# Designing a nanobody against a DUF6984 protein

The target is a DUF6984 domain-containing protein from Thalassospira alkalitolerans.

Target sequence: MRQIKESEKRIIEALSKVANISIDIITGQKVWEINPEMGSIRSKSCRKEQPVKAISTCEYTDTDGTPVVVTLLLTEDGFFGELDFWKVTDEPIIGDHPSISSLKNFIKI

Starting nanobody, numbered sequentially along the chain: QVQLQESGGGLVQSGGSLRLSCAASRNISNFRYFGWYRQAPGNQRELVASIALIGITYYVDSVKGRFTISRDIAENTVYLQMNSLNPEDTAVYYCKGYDPDDEDRETYWGKGTQVTVSS

Predicted complex (target, then binder):
């Protein structure tokens, strides 16, 4: 368990904007790293078994040219639940978190 | 417990078509994404195509324009339509489902279905 990174906060903010939702990420927000190979995270207060709902997605390209799908999911109460990274080949993500300008193909769910 | 079961494989002539099905034992809307993979003898299992729950699709270059992945939520089934088949497509094809919220496991694999493309 660690503090949320600024790169993760910026991605969450970009994805929440697409869904017309304002999500408050508190200072020092703690997260669980639920998939180290991909870098997916859950809010400290959102246990693995708690339901989350996808609200928006986008994608970017990993350093090896492979697409990564990024999904923002909220708790039932509308708080930050999970930020999911999925490299479409199921291989580990090589590069660091993308810049906001490299995010593309935003979709509201 | 989730089961994934592939069907639709078989022997087909070069240039022919097959449609593979992957039936899930529960609502596929709980899965974040699905993938079709294949493995020829002596090779590693490789991705063929993948689909996110929301419908975003990805194809490896060797199958683009020939294969189409789709899903039918009402039937709890994921499909792979395979057109213009050639002998290099011969392999066992596997369906994979990813549900990160499952208490038991996050990744589910089917048992595979053989596709053989004759010249």

All structures and outcomes here come from computed predictions, not from measurements of binding.

## Design 1

What happens when the binder changes Ile51 to Tyr in CDR2 and Asp101 to Glu in CDR3?

The design ranks about the same, so the start remains the running best. Position 51 only grazes target Trp86 with either side chain. Position 101 trades marginal contact with target Arg42 and Lys48 for marginal contact with Val52, so little seems to be at stake.

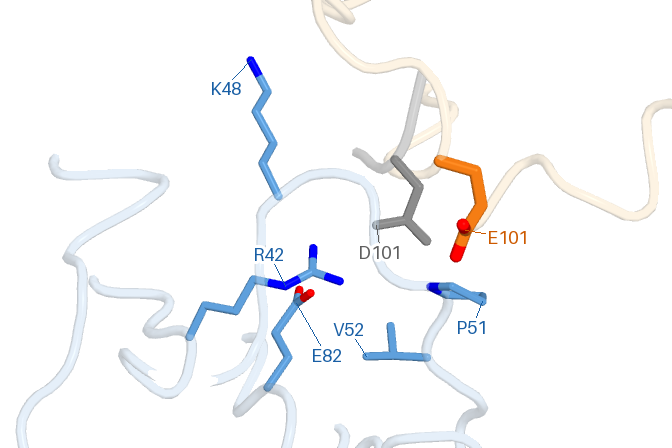
Asp101 to Glu near target Arg42, Lys48 and Val52, with the old side chain gray, the new one orange and target residues blue. Here and below, any dashes link polar atoms that lie close in one sampled model; a bond that most other predictions lack is treated as absent in the text.

## Design 2

How does Tyr58 to Ser in CDR2 fare alongside Asp101 to Glu?

The pair is predicted to weaken binding and is dropped. Binder Tyr58 lies against target Pro67 and Val88, but the variant cannot be placed reliably, so its contacts are unknown. Since Glu101 is tolerated in design 1, losing the aromatic ring is the likelier cause.

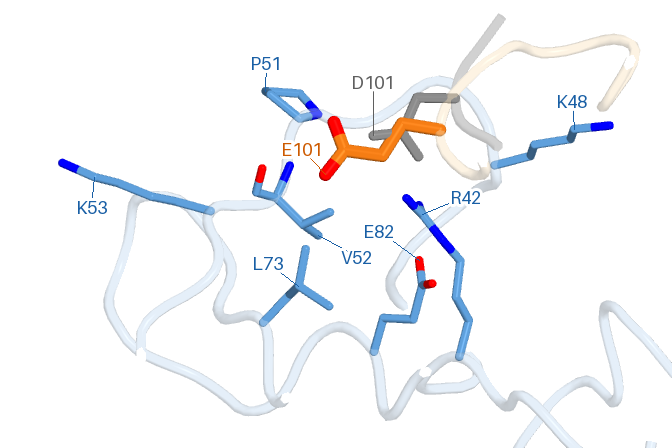
Asp101 to Glu, with the variant laid onto the earlier pose, near target Arg42, Lys48 and Val52.

## Design 3

What does Tyr33 to Asn in CDR1 do?

It ranks far higher and becomes the running best. Both side chains pack against target Trp86, but now binder Ala52 does too, while binder Arg32 loses its salt bridge to target Asp84. The smaller Asn may let the bulky tryptophan settle between CDR1 and CDR2.

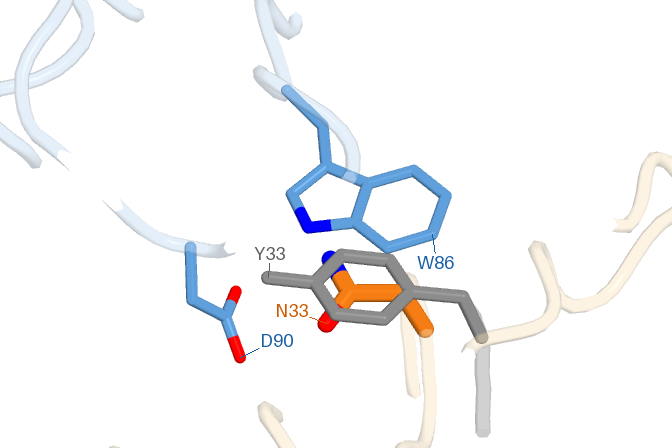
Tyr33 to Asn beside target Trp86 and Asp90.

## Design 4

With Asn33 in place, how does Pro100 to Leu in CDR3 compare?

The calculation disfavors it, and Pro100 stays. The proline rests on target Ile34, whereas the leucine meets target Leu73 in a shifted pose. Binder Arg32 swaps its salt bridge from target Glu82 to Asp84 and moves from Leu73 to Trp86. The rigid proline may help hold this design's orientation.

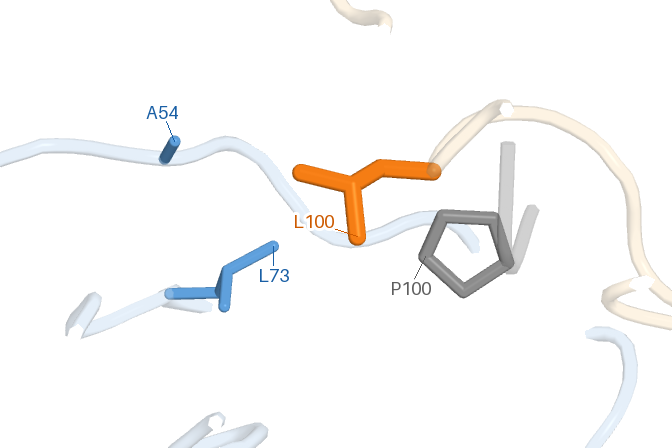
Pro100 to Leu, with the old binder laid onto the new pose, near target Ala54 and Leu73.

## Design 5

What follows from changing Ala52 to Gln in CDR2?

The variant is predicted to bind more weakly and is set aside. Gln keeps the contact with target Trp86, reaches Val69 and hydrogen-bonds to Thr71. These gains do not explain the result, though confining a long, flexible polar side chain may cost more than it returns.

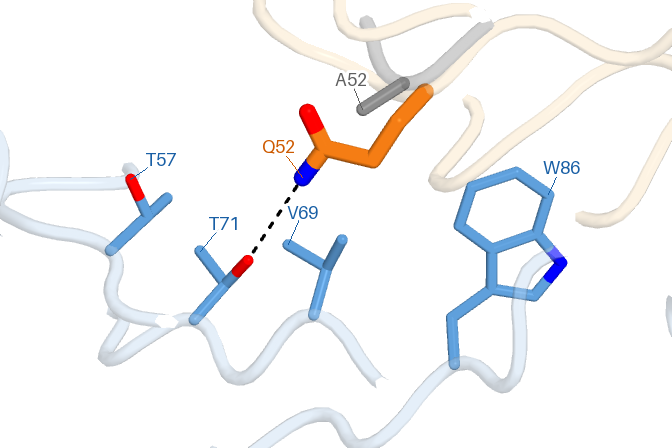
Ala52 to Gln among target Val69, Thr71 and Trp86.

## Design 6

Where does the binder rank with Ala52 to Asn in CDR2 and Glu106 to Arg in CDR3?

It ranks higher, and both changes enter the running best. Asn52 stays against target Trp86. Position 106 gives up a salt bridge with target Lys48 to lie against target Ile34 and hydrogen-bond to its backbone, a role suited to arginine's reach and donor groups. Binder Leu53 also gains contact with target Thr71. Neither change is tested alone, so the credit cannot be divided.

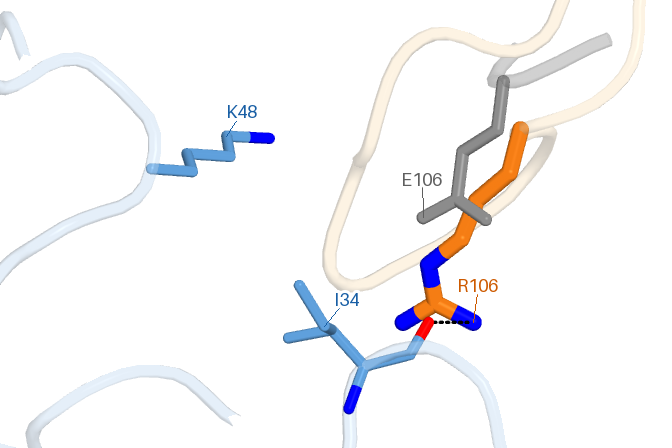
Glu106 to Arg near target Ile34 and Lys48.

## Design 7

How does the calculation treat Asn33 to Phe?

This design ranks lower, so Asn33 remains. Phe still meets target Trp86 and also presses on target Asp90, which loses its hydrogen bond from binder framework residue Tyr37. A nonpolar ring may be a poor neighbor for that carboxylate.

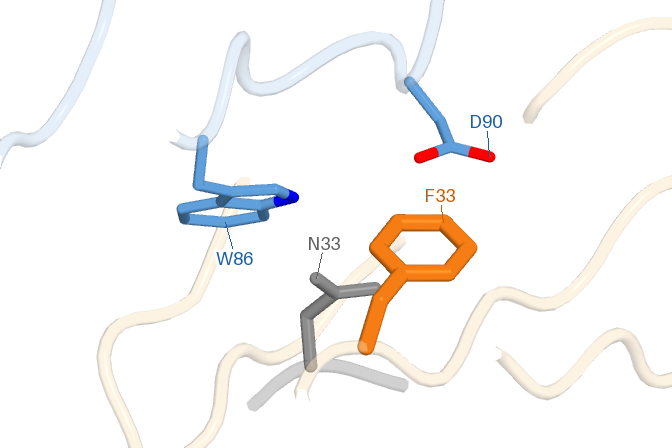
Asn33 to Phe beside target Trp86 and Asp90.

## Design 8

What is the effect of Asn52 to Val in CDR2 with Lys96 to His in CDR3?

The result is expected to be a far weaker binder and is discarded. In the running best, Asn52 contacts target Trp86 and Lys96 forms a salt bridge with target Asp90; the variant has no dependable modelled arrangement. Histidine, shorter and mostly uncharged, probably cannot keep that bridge, though the branched valine may also contribute.

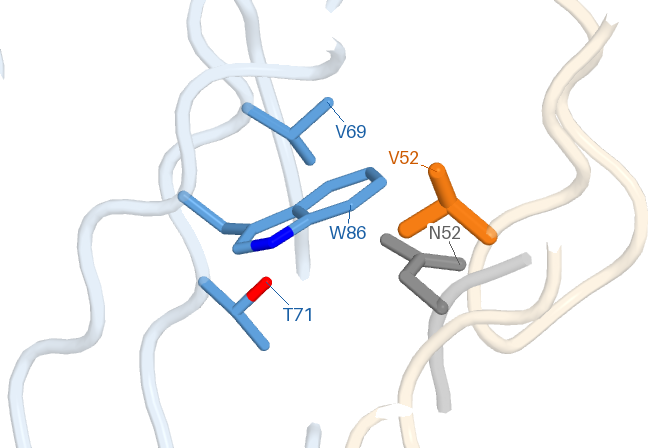
Asn52 to Val near target Val69, Thr71 and Trp86.

## Design 9

What about Leu53 to Phe in CDR2 with Glu103 to Gly in CDR3?

The pair is predicted to strengthen binding and gives the new running best. Phe keeps leucine's contacts with target Thr71 and Leu73 and extends to Asp84, although binder Arg32 leaves that aspartate and binder Tyr37 loses its hydrogen bond to target Asp90. A broad ring plausibly covers these strands better. Position 103 has no lasting target contact before or after, but glycine could act through loop flexibility or charge.

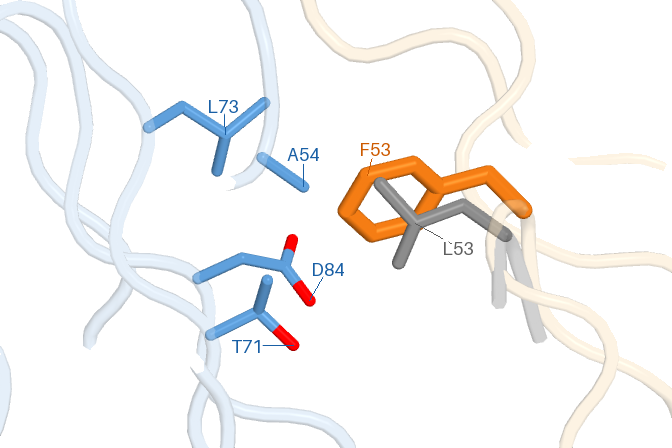
Leu53 to Phe near target Thr71, Leu73 and Asp84.

## Design 10

How do Ile51 to Val and Ile56 to Lys, both in CDR2, affect the ranking?

It hardly moves, and neither change is kept. Position 51 remains at the fringe of target Trp86. Lys56 preserves isoleucine's contact with target Val69 and adds a salt bridge to Glu59, whose benefit may be offset by the cost of shedding water from the charges.

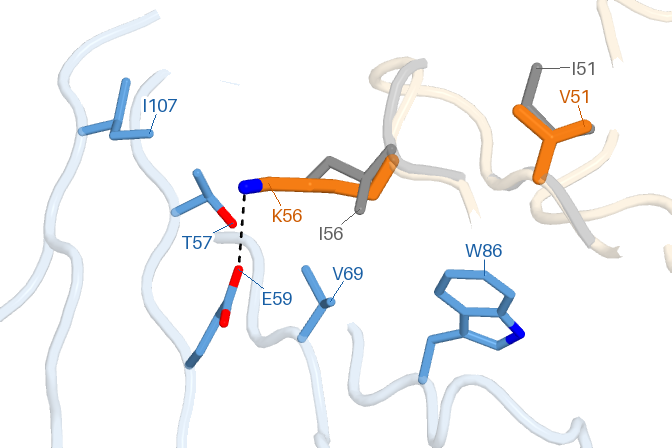
Ile56 to Lys and Ile51 to Val near target Glu59, Val69 and Trp86.

## Design 11

What comes of Gly55 to Asp and Tyr58 to Phe in CDR2?

Predicted binding is essentially unchanged, and the running best stands. Neither residue at 55 engages the target steadily. Phe58 covers target Val88 and Thr89 just as tyrosine does, suggesting that the ring matters more than its hydroxyl.

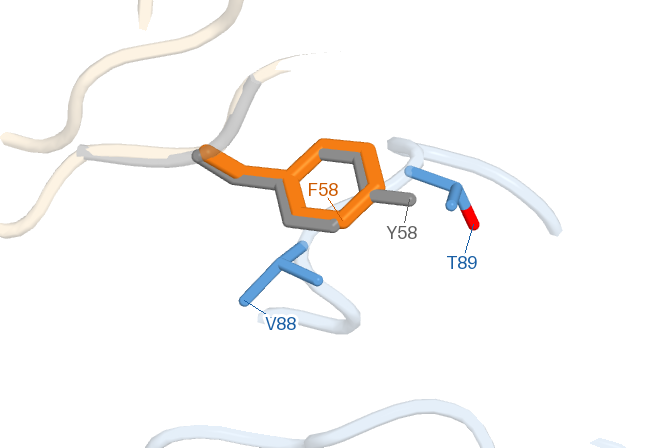
Tyr58 to Phe beside target Val88 and Thr89.

## Design 12

How does the binder fare with Arg32 to Lys and Asn33 to Phe in CDR1?

It ranks far lower and is dropped. Lys32 keeps the salt bridge to target Glu82, adds one to Asp84 and avoids the like charge of target Arg42. Phe33 spreads beyond target Trp86 to Thr89 and Asp90. However, the binder shifts, pulling its Phe53 off target Thr71 and its Ile54 off target Thr57 and Ile109. That lost packing may outweigh the better charge pairing.

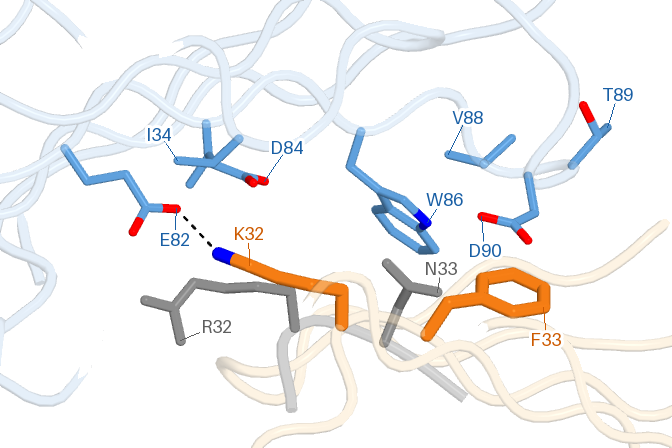
Arg32 to Lys and Asn33 to Phe near target Glu82, Asp84, Trp86 and Asp90.

## Design 13

What does Asn33 to Phe do alone, now that the binder carries Phe53 and Gly103?

It is predicted to weaken binding greatly, so Asn33 stays. The ring again adds target Asp90 to the Trp86 contact, with nothing lost elsewhere. Crowding of Asp90 is plausible, but the contacts do not explain why the penalty exceeds that in design 7. Lys32 is evidently not needed for a large drop.

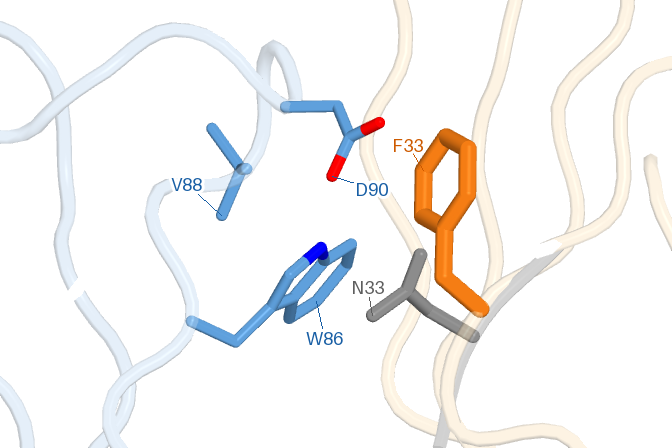
Asn33 to Phe near target Trp86, Val88 and Asp90.

## Design 14

What happens with Tyr98 to Phe in CDR3?

The design ranks level with the running best and is not adopted. Phe retains the contact with target Asn35 but lacks the hydroxyl that bonds to the backbone of target Ile34. Binder Tyr37 regains its hydrogen bond to target Asp90, which may compensate.

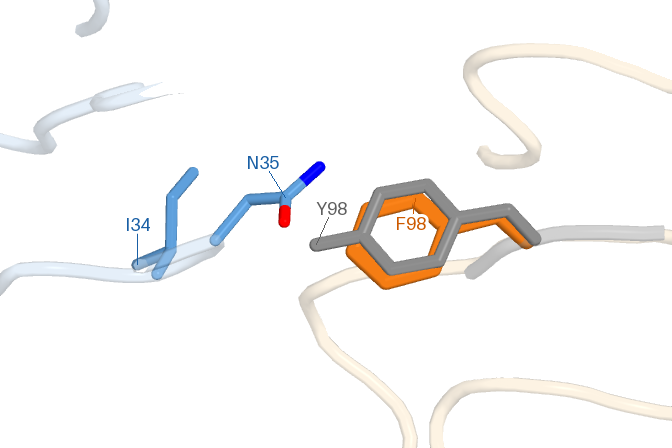
Tyr98 to Phe beside target Ile34 and Asn35.

## Design 15

What results from combining Asn33 to Phe with Pro100 to Leu?

The calculation shows no clear preference, and the running best is retained. Phe33 again touches target Trp86 and Asp90, while Leu100 keeps proline's contact with target Ile34 and adds Asn35. Binder Arg32 escapes target Arg42 and gains a salt bridge to Asp84, although binder Ser50 and Phe53 lose some packing. Each change is disfavored alone in earlier designs, so these rearrangements may offset the ring's cost.

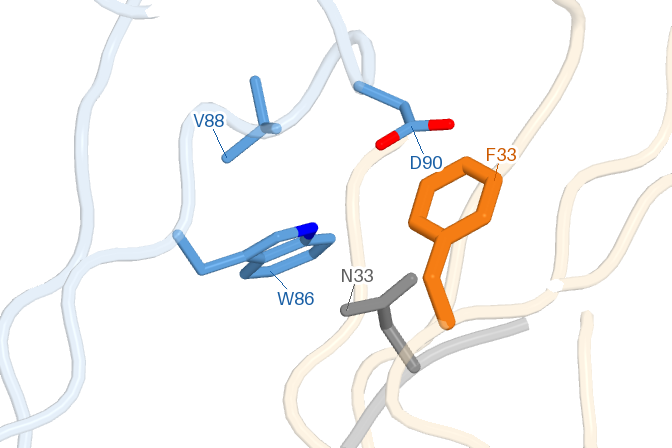
Asn33 to Phe with target Trp86, Val88 and Asp90.

## Design 16

How does Asn33 to Phe compare when paired with Ile54 to Leu in CDR2?

The variant is expected to be a weaker binder and is not kept. Phe33 once more reaches target Asp90 as well as Trp86. Leu54 holds target Ile109 but trades Thr57 for Thr71, and binder Tyr37 recovers its bond to target Asp90. Design 13 makes Phe33 the likelier cause; leucine's own effect is not isolated.

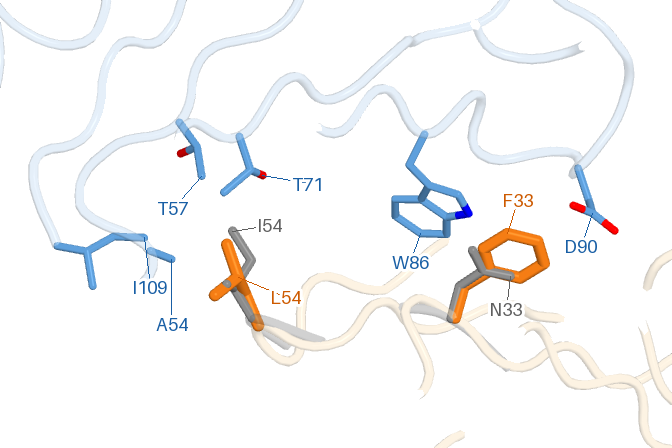
Ile54 to Leu and Asn33 to Phe near target Thr57, Thr71, Trp86, Asp90 and Ile109.

## The overall best

Design 9 is the overall best, carrying Tyr33 to Asn, Ala52 to Asn, Leu53 to Phe, Glu103 to Gly and Glu106 to Arg. Its interface is modelled with confidence, and it is predicted to bind far more tightly than the start.

Final sequence: QVQLQESGGGLVQSGGSLRLSCAASRNISNFRNFGWYRQAPGNQRELVASINFIGITYYVDSVKGRFTISRDIAENTVYLQMNSLNPEDTAVYYCKGYDPDDGDRRTYWGKGTQVTVSS

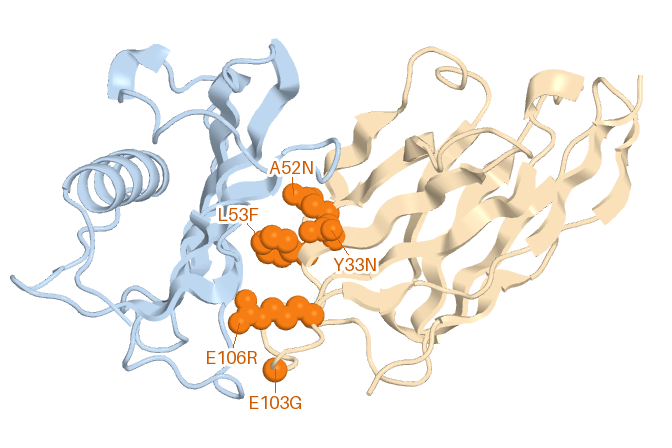
The final complex, with the target pale blue, the binder pale orange and side chains that differ from the start as orange spheres.

## What this target wants from a binder

The predictions favor compact side chains around target Trp86, supplied by binder Asn33, Ser50 and Asn52, with the clearest evidence for Asn33. Nonpolar CDR2 residues cover the neighboring surface: Phe53 on target Thr71 and Leu73, Ile54 on target Thr57 and Ile109, and a Tyr or Phe ring at 58 on target Val88 and Thr89.

The favored design also pairs charges, matching binder Lys96 with target Asp90, binder Arg32 with target Glu82, and binder Asp101 with target Arg42. Binder Tyr98, Pro100 and Arg106 gather around target Ile34, where the tyrosine hydroxyl appears dispensable.

The predictions generally disfavor an aromatic ring at binder position 33, although Phe is tolerated alongside Leu100. They also disfavor Gln52, Leu100 alone, Ser58 with Glu101, and especially Val52 with His96. An added hydrogen bond or salt bridge does not by itself earn a higher rank; the calculation appears to favor a close fit around target Trp86 with the surrounding packing intact.